# Side-chain substitutions in a nanobody against the Doc toxin

The site on the Death on curing (Doc) toxin from Pseudomonadota poses a mixed chemical problem. Its largely helical surface places aromatic and aliphatic side chains beside both acidic and basic ones, so a binder must cover nonpolar surface while accommodating charges of either sign. All structures here are computed, and each effect on binding is a judgment drawn from a predicted interface rather than a measurement.

Target sequence: MTSAVQWEKQAQADREAIFRYLYKEAGLAVASATDDRFVSMADILQDNPQAGVKAGKTEKQRKLVVPRFPFIIVYAVEEQVVRILRVLHTSRKIAGHYRKS

Starting nanobody (VHH): QVQLQESGGGLVQAGGSLRLSCAASGHTSSIVAIGWFRQAPGKEREFVGAIIARFGNTSYADSVKDRFTISRDNAKNTVYLEMNNLKPEDTAVYYCAAMLRPSNLLARPEKYDYWGQGTQVTVSS

The two are predicted to dock like this:
Amino acid sequence: MTSAVQWEKQAQADREAIFRYLYKEAGLAVASATDDRFVSMADILQDNPQAGVKAGKTEKQRKLVVPRFPFIIVYAVEEQVVRILRVLHTSRKIAGHYRKS
Amino acid sequence: QVQLQESGGGLVQAGGSLRLSCAASGHTSSIVAIGWFRQAPGKEREFVGAIIARFGNTSYADSVKDRFTISRDNAKNTVYLEMNNLKPEDTAVYYCAAMLRPSNLLARPEKYDYWGQGTQVTVSS
Repeated sequence: MTSAVQWEKQAQADREAIFRYLYKEAGLAVASATDDRFVSMADILQDNPQAGVKAGKTEKQRKLVVPRFPFIIVYAVEEQVVRILRVLHTSRKIAGHYRKS
Repeated sequence: QVQLQESGGGLVQAGGSLRLSCAASGHTSSIVAIGWFRQAPGKEREFVGAIIARFGNTSYADSVKDRFTISRDNAKNTVYLEMNNLKPEDTAVYYCAAMLRPSNLLARPEKYDYWGQGTQVTVSS
């Protein structure tokens, strides 16, 4: 059974912040490839909603490490929907700060 | 394939304003950036500015960055170049161009895969 993938507003904001940061720091090719990777990882969850590890306080919340990139995708698994909640940097706590000066 | 068509060119007095449109059709979901370039007679093609499709980031050549603004209407697949405080040296044929494969080199014409036919802008003194 294939789940629908929904990007929550905060997850879309995370993607934009990461994209703008990487564009400044590493250029369009790197920023685009990174965001493409987020989209492709989310698409994998359509058929494999249990691919990430359980995370957080609810049984429905999971996190998926993005291979070769320092990011995780936080999502919730519901009956027919995978909701992408956040895209976060793994190597440091950057709550609300997706760019370096 | 992507087709681009510029419109909105014309004659304007110095200090005036003009808005150009670049309408995109065809496989527009593949466009990663739209660039604006201009070419005056006897001169090389010059980068004016660009907009990144994914999240709307813009960049501009230094010569225009305080006077020109790039914006878009995604529903119409159209990018705009708003030109303010025009000067005679802004006289040129203006082209929009589409980049399909990401490159850091937004100002390089060879990085753009599809080009419009151009629209003439003439700024009189």

Numbering is sequential along each chain and follows no antibody scheme. Substitutions always refer to the binder, and each mutant is compared with the parent sequence, the best design up to that point.

## The CDR2 contact surface

I52P+R54W is predicted to bind far more loosely than the parent sequence. In the parent, binder Ile52 lies against target Phe19, Tyr23 and Leu28. Binder Arg54 touches target Phe19, forms salt bridges with Asp35 and Asp36, and hydrogen-bonds to the Ser32 backbone. The mutant cannot be placed reliably on the target. Proline may distort the loop and tryptophan cannot form salt bridges, but the two effects are not separable.

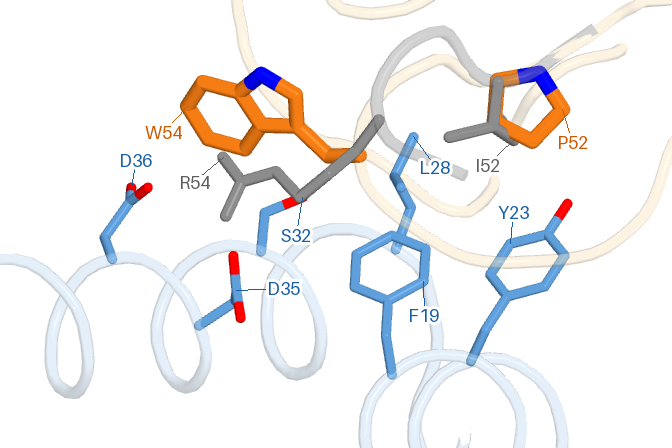
I52P+R54W laid onto the parent pose near target Phe19, Tyr23, Leu28, Asp35 and Asp36, with old side chains gray, new ones orange and target residues blue. Throughout, dashed lines are the polar contacts of just the one model drawn; a bond that most other predictions lack is treated as absent in the text.

For R54E, the predicted outcome is a large loss of affinity, with no dependable model of the complex. This single substitution puts a carboxylate where arginine pairs with target Asp35 and Asp36, probably turning attraction into repulsion.

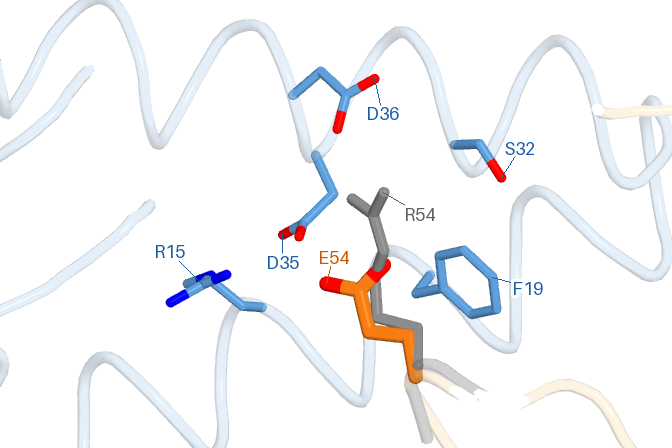
R54E laid onto the parent pose near target Ser32, Asp35 and Asp36.

## CDR3 and the surface around target Leu28

With P102I, affinity for the target is expected to increase. Isoleucine rests on target Leu28 and Ala29, as proline does, and binder Leu106 gains contact with target Tyr23. The branched side chain may cover this nonpolar patch better, or removing proline may let CDR3 settle differently. P102I enters the parent sequence.

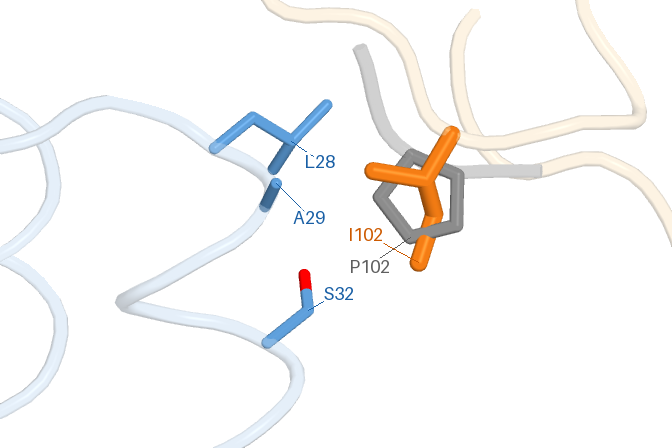
P102I beside target Leu28, Ala29 and Ser32.

In mutant N104D, predicted binding is roughly preserved. In the current parent, binder Asn104 touches target Gly27 and hydrogen-bonds to the backbone of Leu28 and Ala29. Aspartate keeps these interactions and adds packing against Leu28, which suggests that either short hydrogen-bond acceptor suits this backbone. The parent retains asparagine.

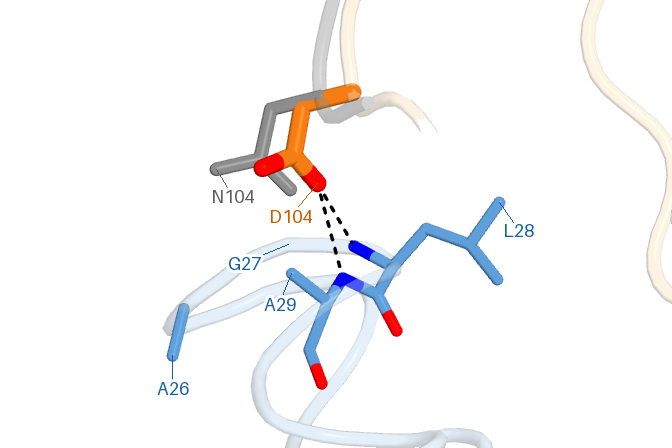
N104D beside target Gly27, Leu28 and Ala29.

## Both loops along the target helices

F55Q+S103V makes the nanobody bind far worse in the prediction. In the parent, binder Phe55 in CDR2 spans target Arg15, Glu16, Phe19 and Asp35, while binder Ser103 in CDR3 only grazes target Leu28. No reliable pose emerges for the mutant. Losing the ring's broad packing surface is a plausible cause, although valine may also contribute.

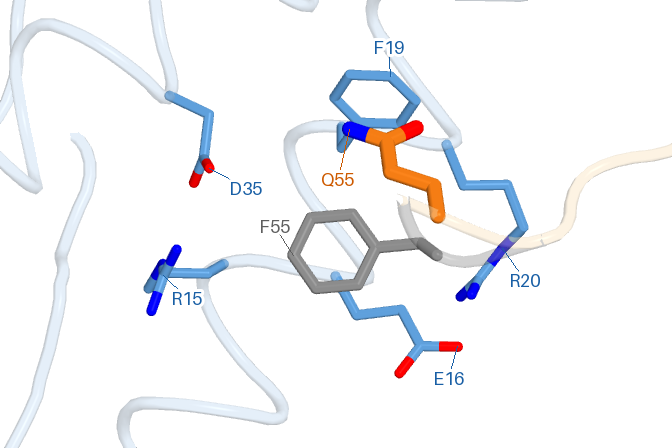
F55Q laid onto the parent pose near target Arg15, Glu16, Phe19 and Asp35.

F55K+N104L is computed to be a much looser binder than the parent, and its placement is uncertain. Lysine could in principle pair with target Glu16 or Asp35, but it lacks a flat face and would sit near Arg15. The leucine side chain cannot hydrogen-bond to the backbone of target Leu28 and Ala29. Either change could account for the result.

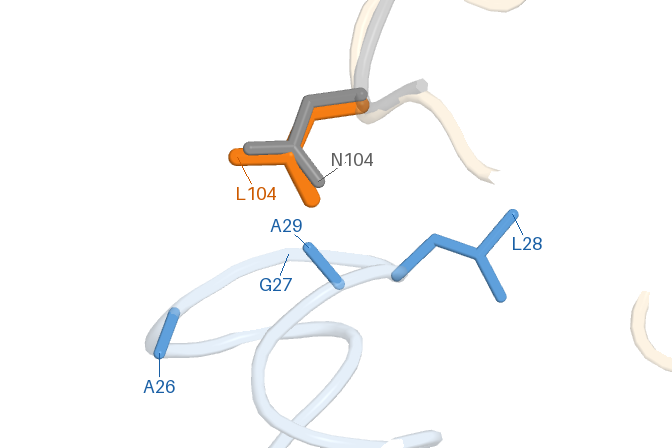
N104L laid onto the parent pose near target Gly27, Leu28 and Ala29.

R54K+K111A gives a predicted gain of affinity. Binder Lys54 keeps the salt bridges to target Asp35 and Asp36 and the packing on Phe19 and Ser32. It loses the hydrogen bond to the Ser32 backbone and approaches the like charge of target Arg15. Position 111 in CDR3 makes no stable target contact before or after. These contacts do not explain the gain, though they suggest that positive charge at 54 matters more than arginine itself. Both substitutions are carried forward.

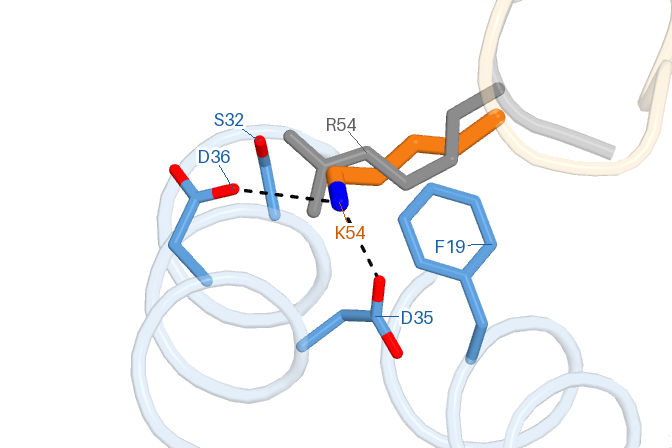
R54K beside target Phe19, Ser32, Asp35 and Asp36.

## The CDR1 edge

With V32L, affinity is expected to stay about the same. Binder Val32 touches target Leu28, whereas the longer leucine has no persistent target contact. This contact therefore appears peripheral, and the parent keeps valine.

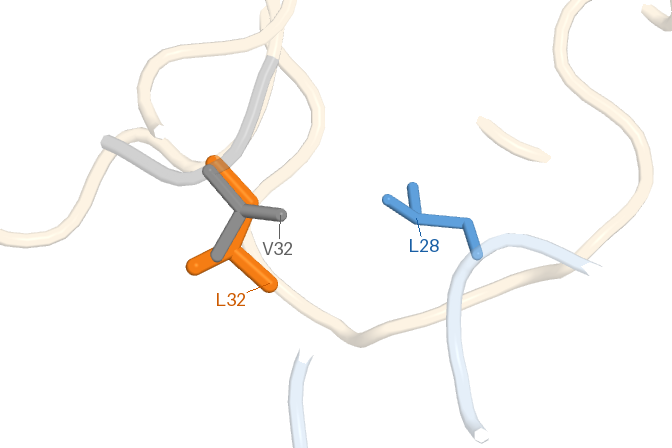
V32L near target Leu28.

## The helix bearing target Phe19 and Tyr23

In F55S+L106N, predicted binding is greatly diminished. Small polar groups replace the phenyl ring of binder Phe55 and the side chain of binder Leu106, which covers target Tyr23. The mutant has no dependable pose, perhaps because both loops give up nonpolar surface at once.

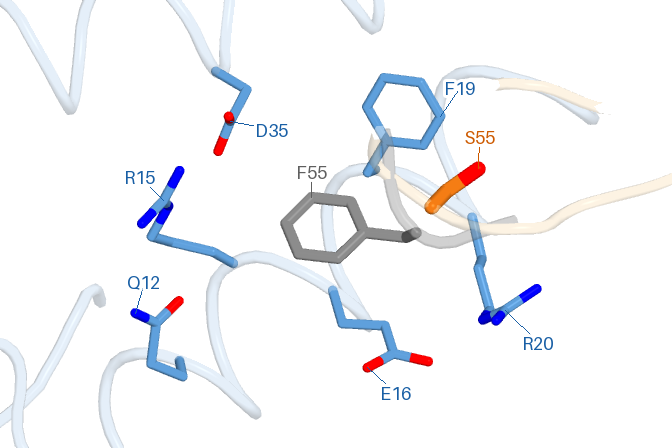
F55S laid onto the parent pose near target Arg15, Glu16, Phe19 and Asp35.

F55L+L106K is modelled to bind the target far worse, also without a trustworthy pose. Leucine keeps position 55 hydrophobic but is smaller and not planar, while lysine brings a charge to the nonpolar contact with target Tyr23. Their separate costs are unknown.

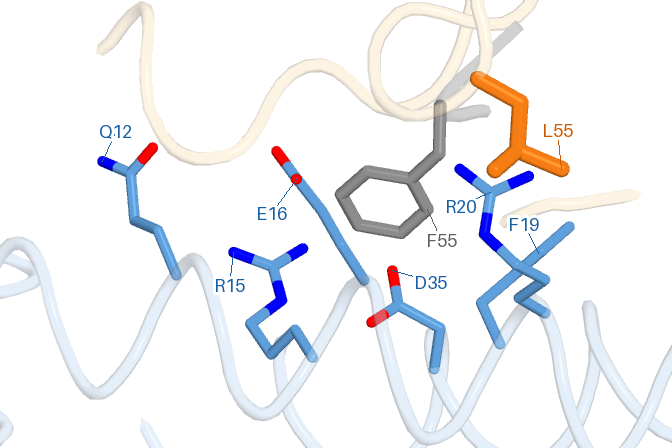
F55L near target Arg15, Glu16, Phe19 and Asp35.

F55Y+N104L is predicted to be much looser than the parent, and the complex cannot be modelled with confidence. Tyrosine retains the ring and adds only a hydroxyl, but leucine again removes the side-chain hydrogen bonds to the backbone of target Leu28 and Ala29. The result cannot be assigned to either substitution.

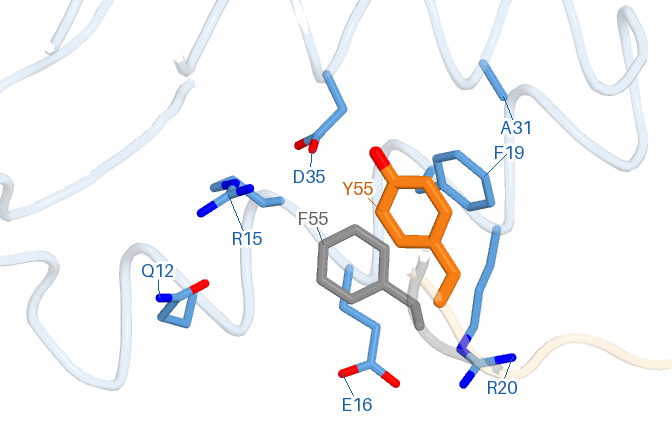
F55Y laid onto the parent pose near target Arg15, Glu16, Phe19 and Asp35.

For N57I+A107R, the prediction is a gain of affinity. Binder Asn57 in CDR2 contacts only target Arg20, whereas isoleucine reaches Phe19 as well and may extend the hydrophobic cover over that ring. Position 107 in CDR3 has no stable target contact as alanine or arginine, although an indirect effect remains possible. The pair joins the parent sequence.

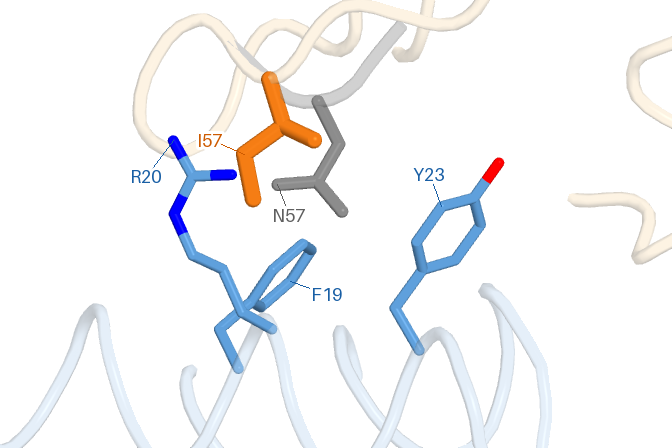
N57I beside target Phe19, Arg20 and Tyr23.

With F55Y+I57S, affinity is expected to fall sharply. Binder Tyr55 still lies on target Arg15, Glu16 and Phe19 and gains a backbone hydrogen bond to Arg20, but it loses Asp35. Binder Ser57 hydrogen-bonds to target Arg20 in place of packing on Phe19 and Arg20, and binder Lys54 loses contact with target Ser32. The new hydrogen bonds apparently do not make up for the lost packing.

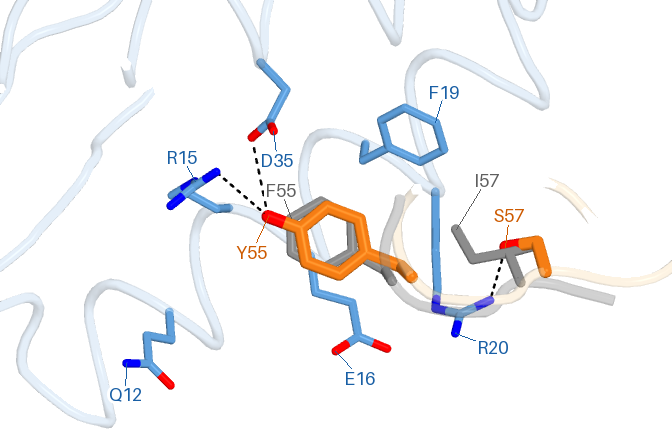
F55Y+I57S beside target Arg15, Glu16, Phe19, Arg20 and Asp35.

In F55L+S59Y, computed binding is diminished. Binder Leu55 retains target Arg15, Phe19 and Asp35 but no longer reaches Glu16. In CDR2, Tyr59 packs against target Tyr23, which serine only brushes, and binder Thr58 gains a backbone hydrogen bond to target Arg20. Binder Ile52, however, loses its contact with Tyr23, so the added ring may displace an existing contact rather than supplement it.

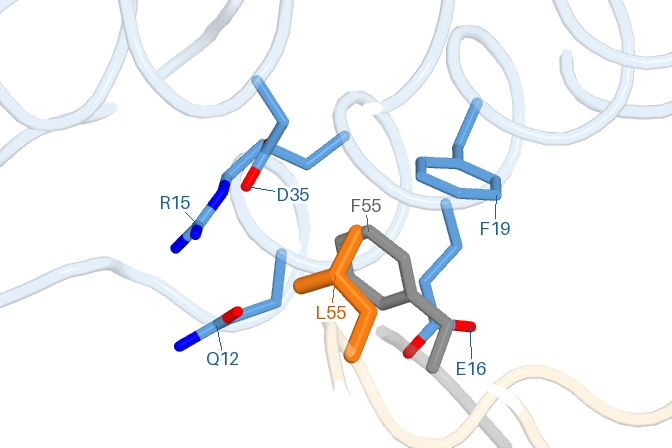
F55L beside target Arg15, Glu16, Phe19 and Asp35.

F55P+N104R is predicted to make the nanobody bind much worse, leaving no reliable pose. Proline removes the aromatic surface and constrains the CDR2 backbone. Arginine replaces a short hydrogen-bond acceptor with a long donor, probably a poor match for the target backbone at Leu28 and Ala29. Both may contribute.

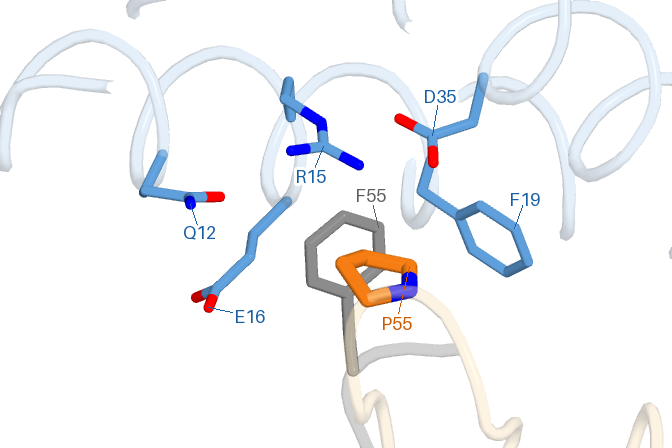
F55P near target Arg15, Glu16, Phe19 and Asp35.

S59F+S103I is computed to bind more loosely than the parent. Binder Phe59 gains packing against target Tyr23, while Ile103, like serine, scarcely reaches target Leu28. The contacts do not explain the loss, and neither substitution is kept.

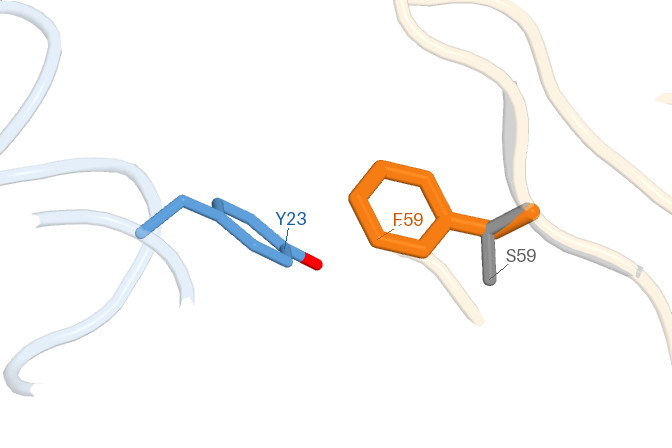
S59F beside target Tyr23.

## The resulting interface

The best design combines R54K+N57I+P102I+A107R+K111A. It is predicted to bind far better than the starting nanobody, with moderate confidence in the modelled interface.

Final sequence: QVQLQESGGGLVQAGGSLRLSCAASGHTSSIVAIGWFRQAPGKEREFVGAIIAKFGITSYADSVKDRFTISRDNAKNTVYLEMNNLKPEDTAVYYCAAMLRISNLLRRPEAYDYWGQGTQVTVSS

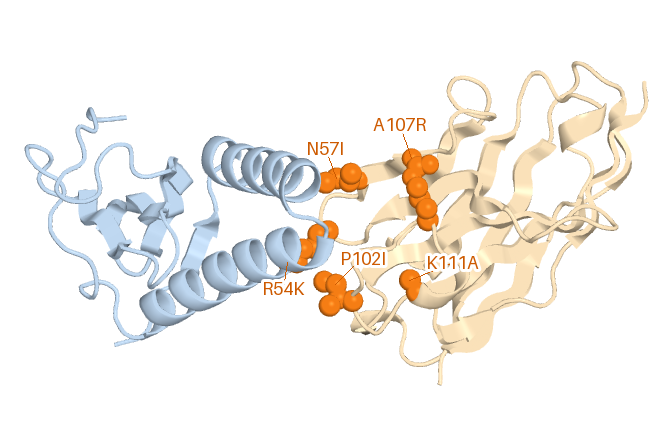
The final complex, with the target pale blue, the binder pale orange and side chains that differ from the start as orange spheres.

The predictions favor hydrophobic cover over target Phe19, Tyr23 and Leu28, flanked by specific polar contacts. In CDR2, binder Ile52 spans these residues, Ile57 covers target Phe19 and Arg20, and Phe55 lies across target Arg15, Glu16, Phe19 and Asp35. Every mutant that replaces Phe55 is predicted to bind worse, even with tyrosine or leucine, although each carries a second substitution. At binder position 54, the predictions favor lysine or arginine facing target Asp35 and Asp36.

In CDR3, they favor isoleucine over proline at 102, against target Leu28 and Ala29, and asparagine or aspartate at 104 to hydrogen-bond with the backbone of the same residues. The contributions of binder Arg107 and Ala111 are unresolved.

The clearest feature to avoid is a negative charge at binder position 54. On the weaker evidence of paired substitutions, the predictions also disfavor proline at 52, tryptophan at 54, serine at 57, aromatic rings at 59, branched side chains at 103, leucine or arginine at 104, and polar replacements for Leu106.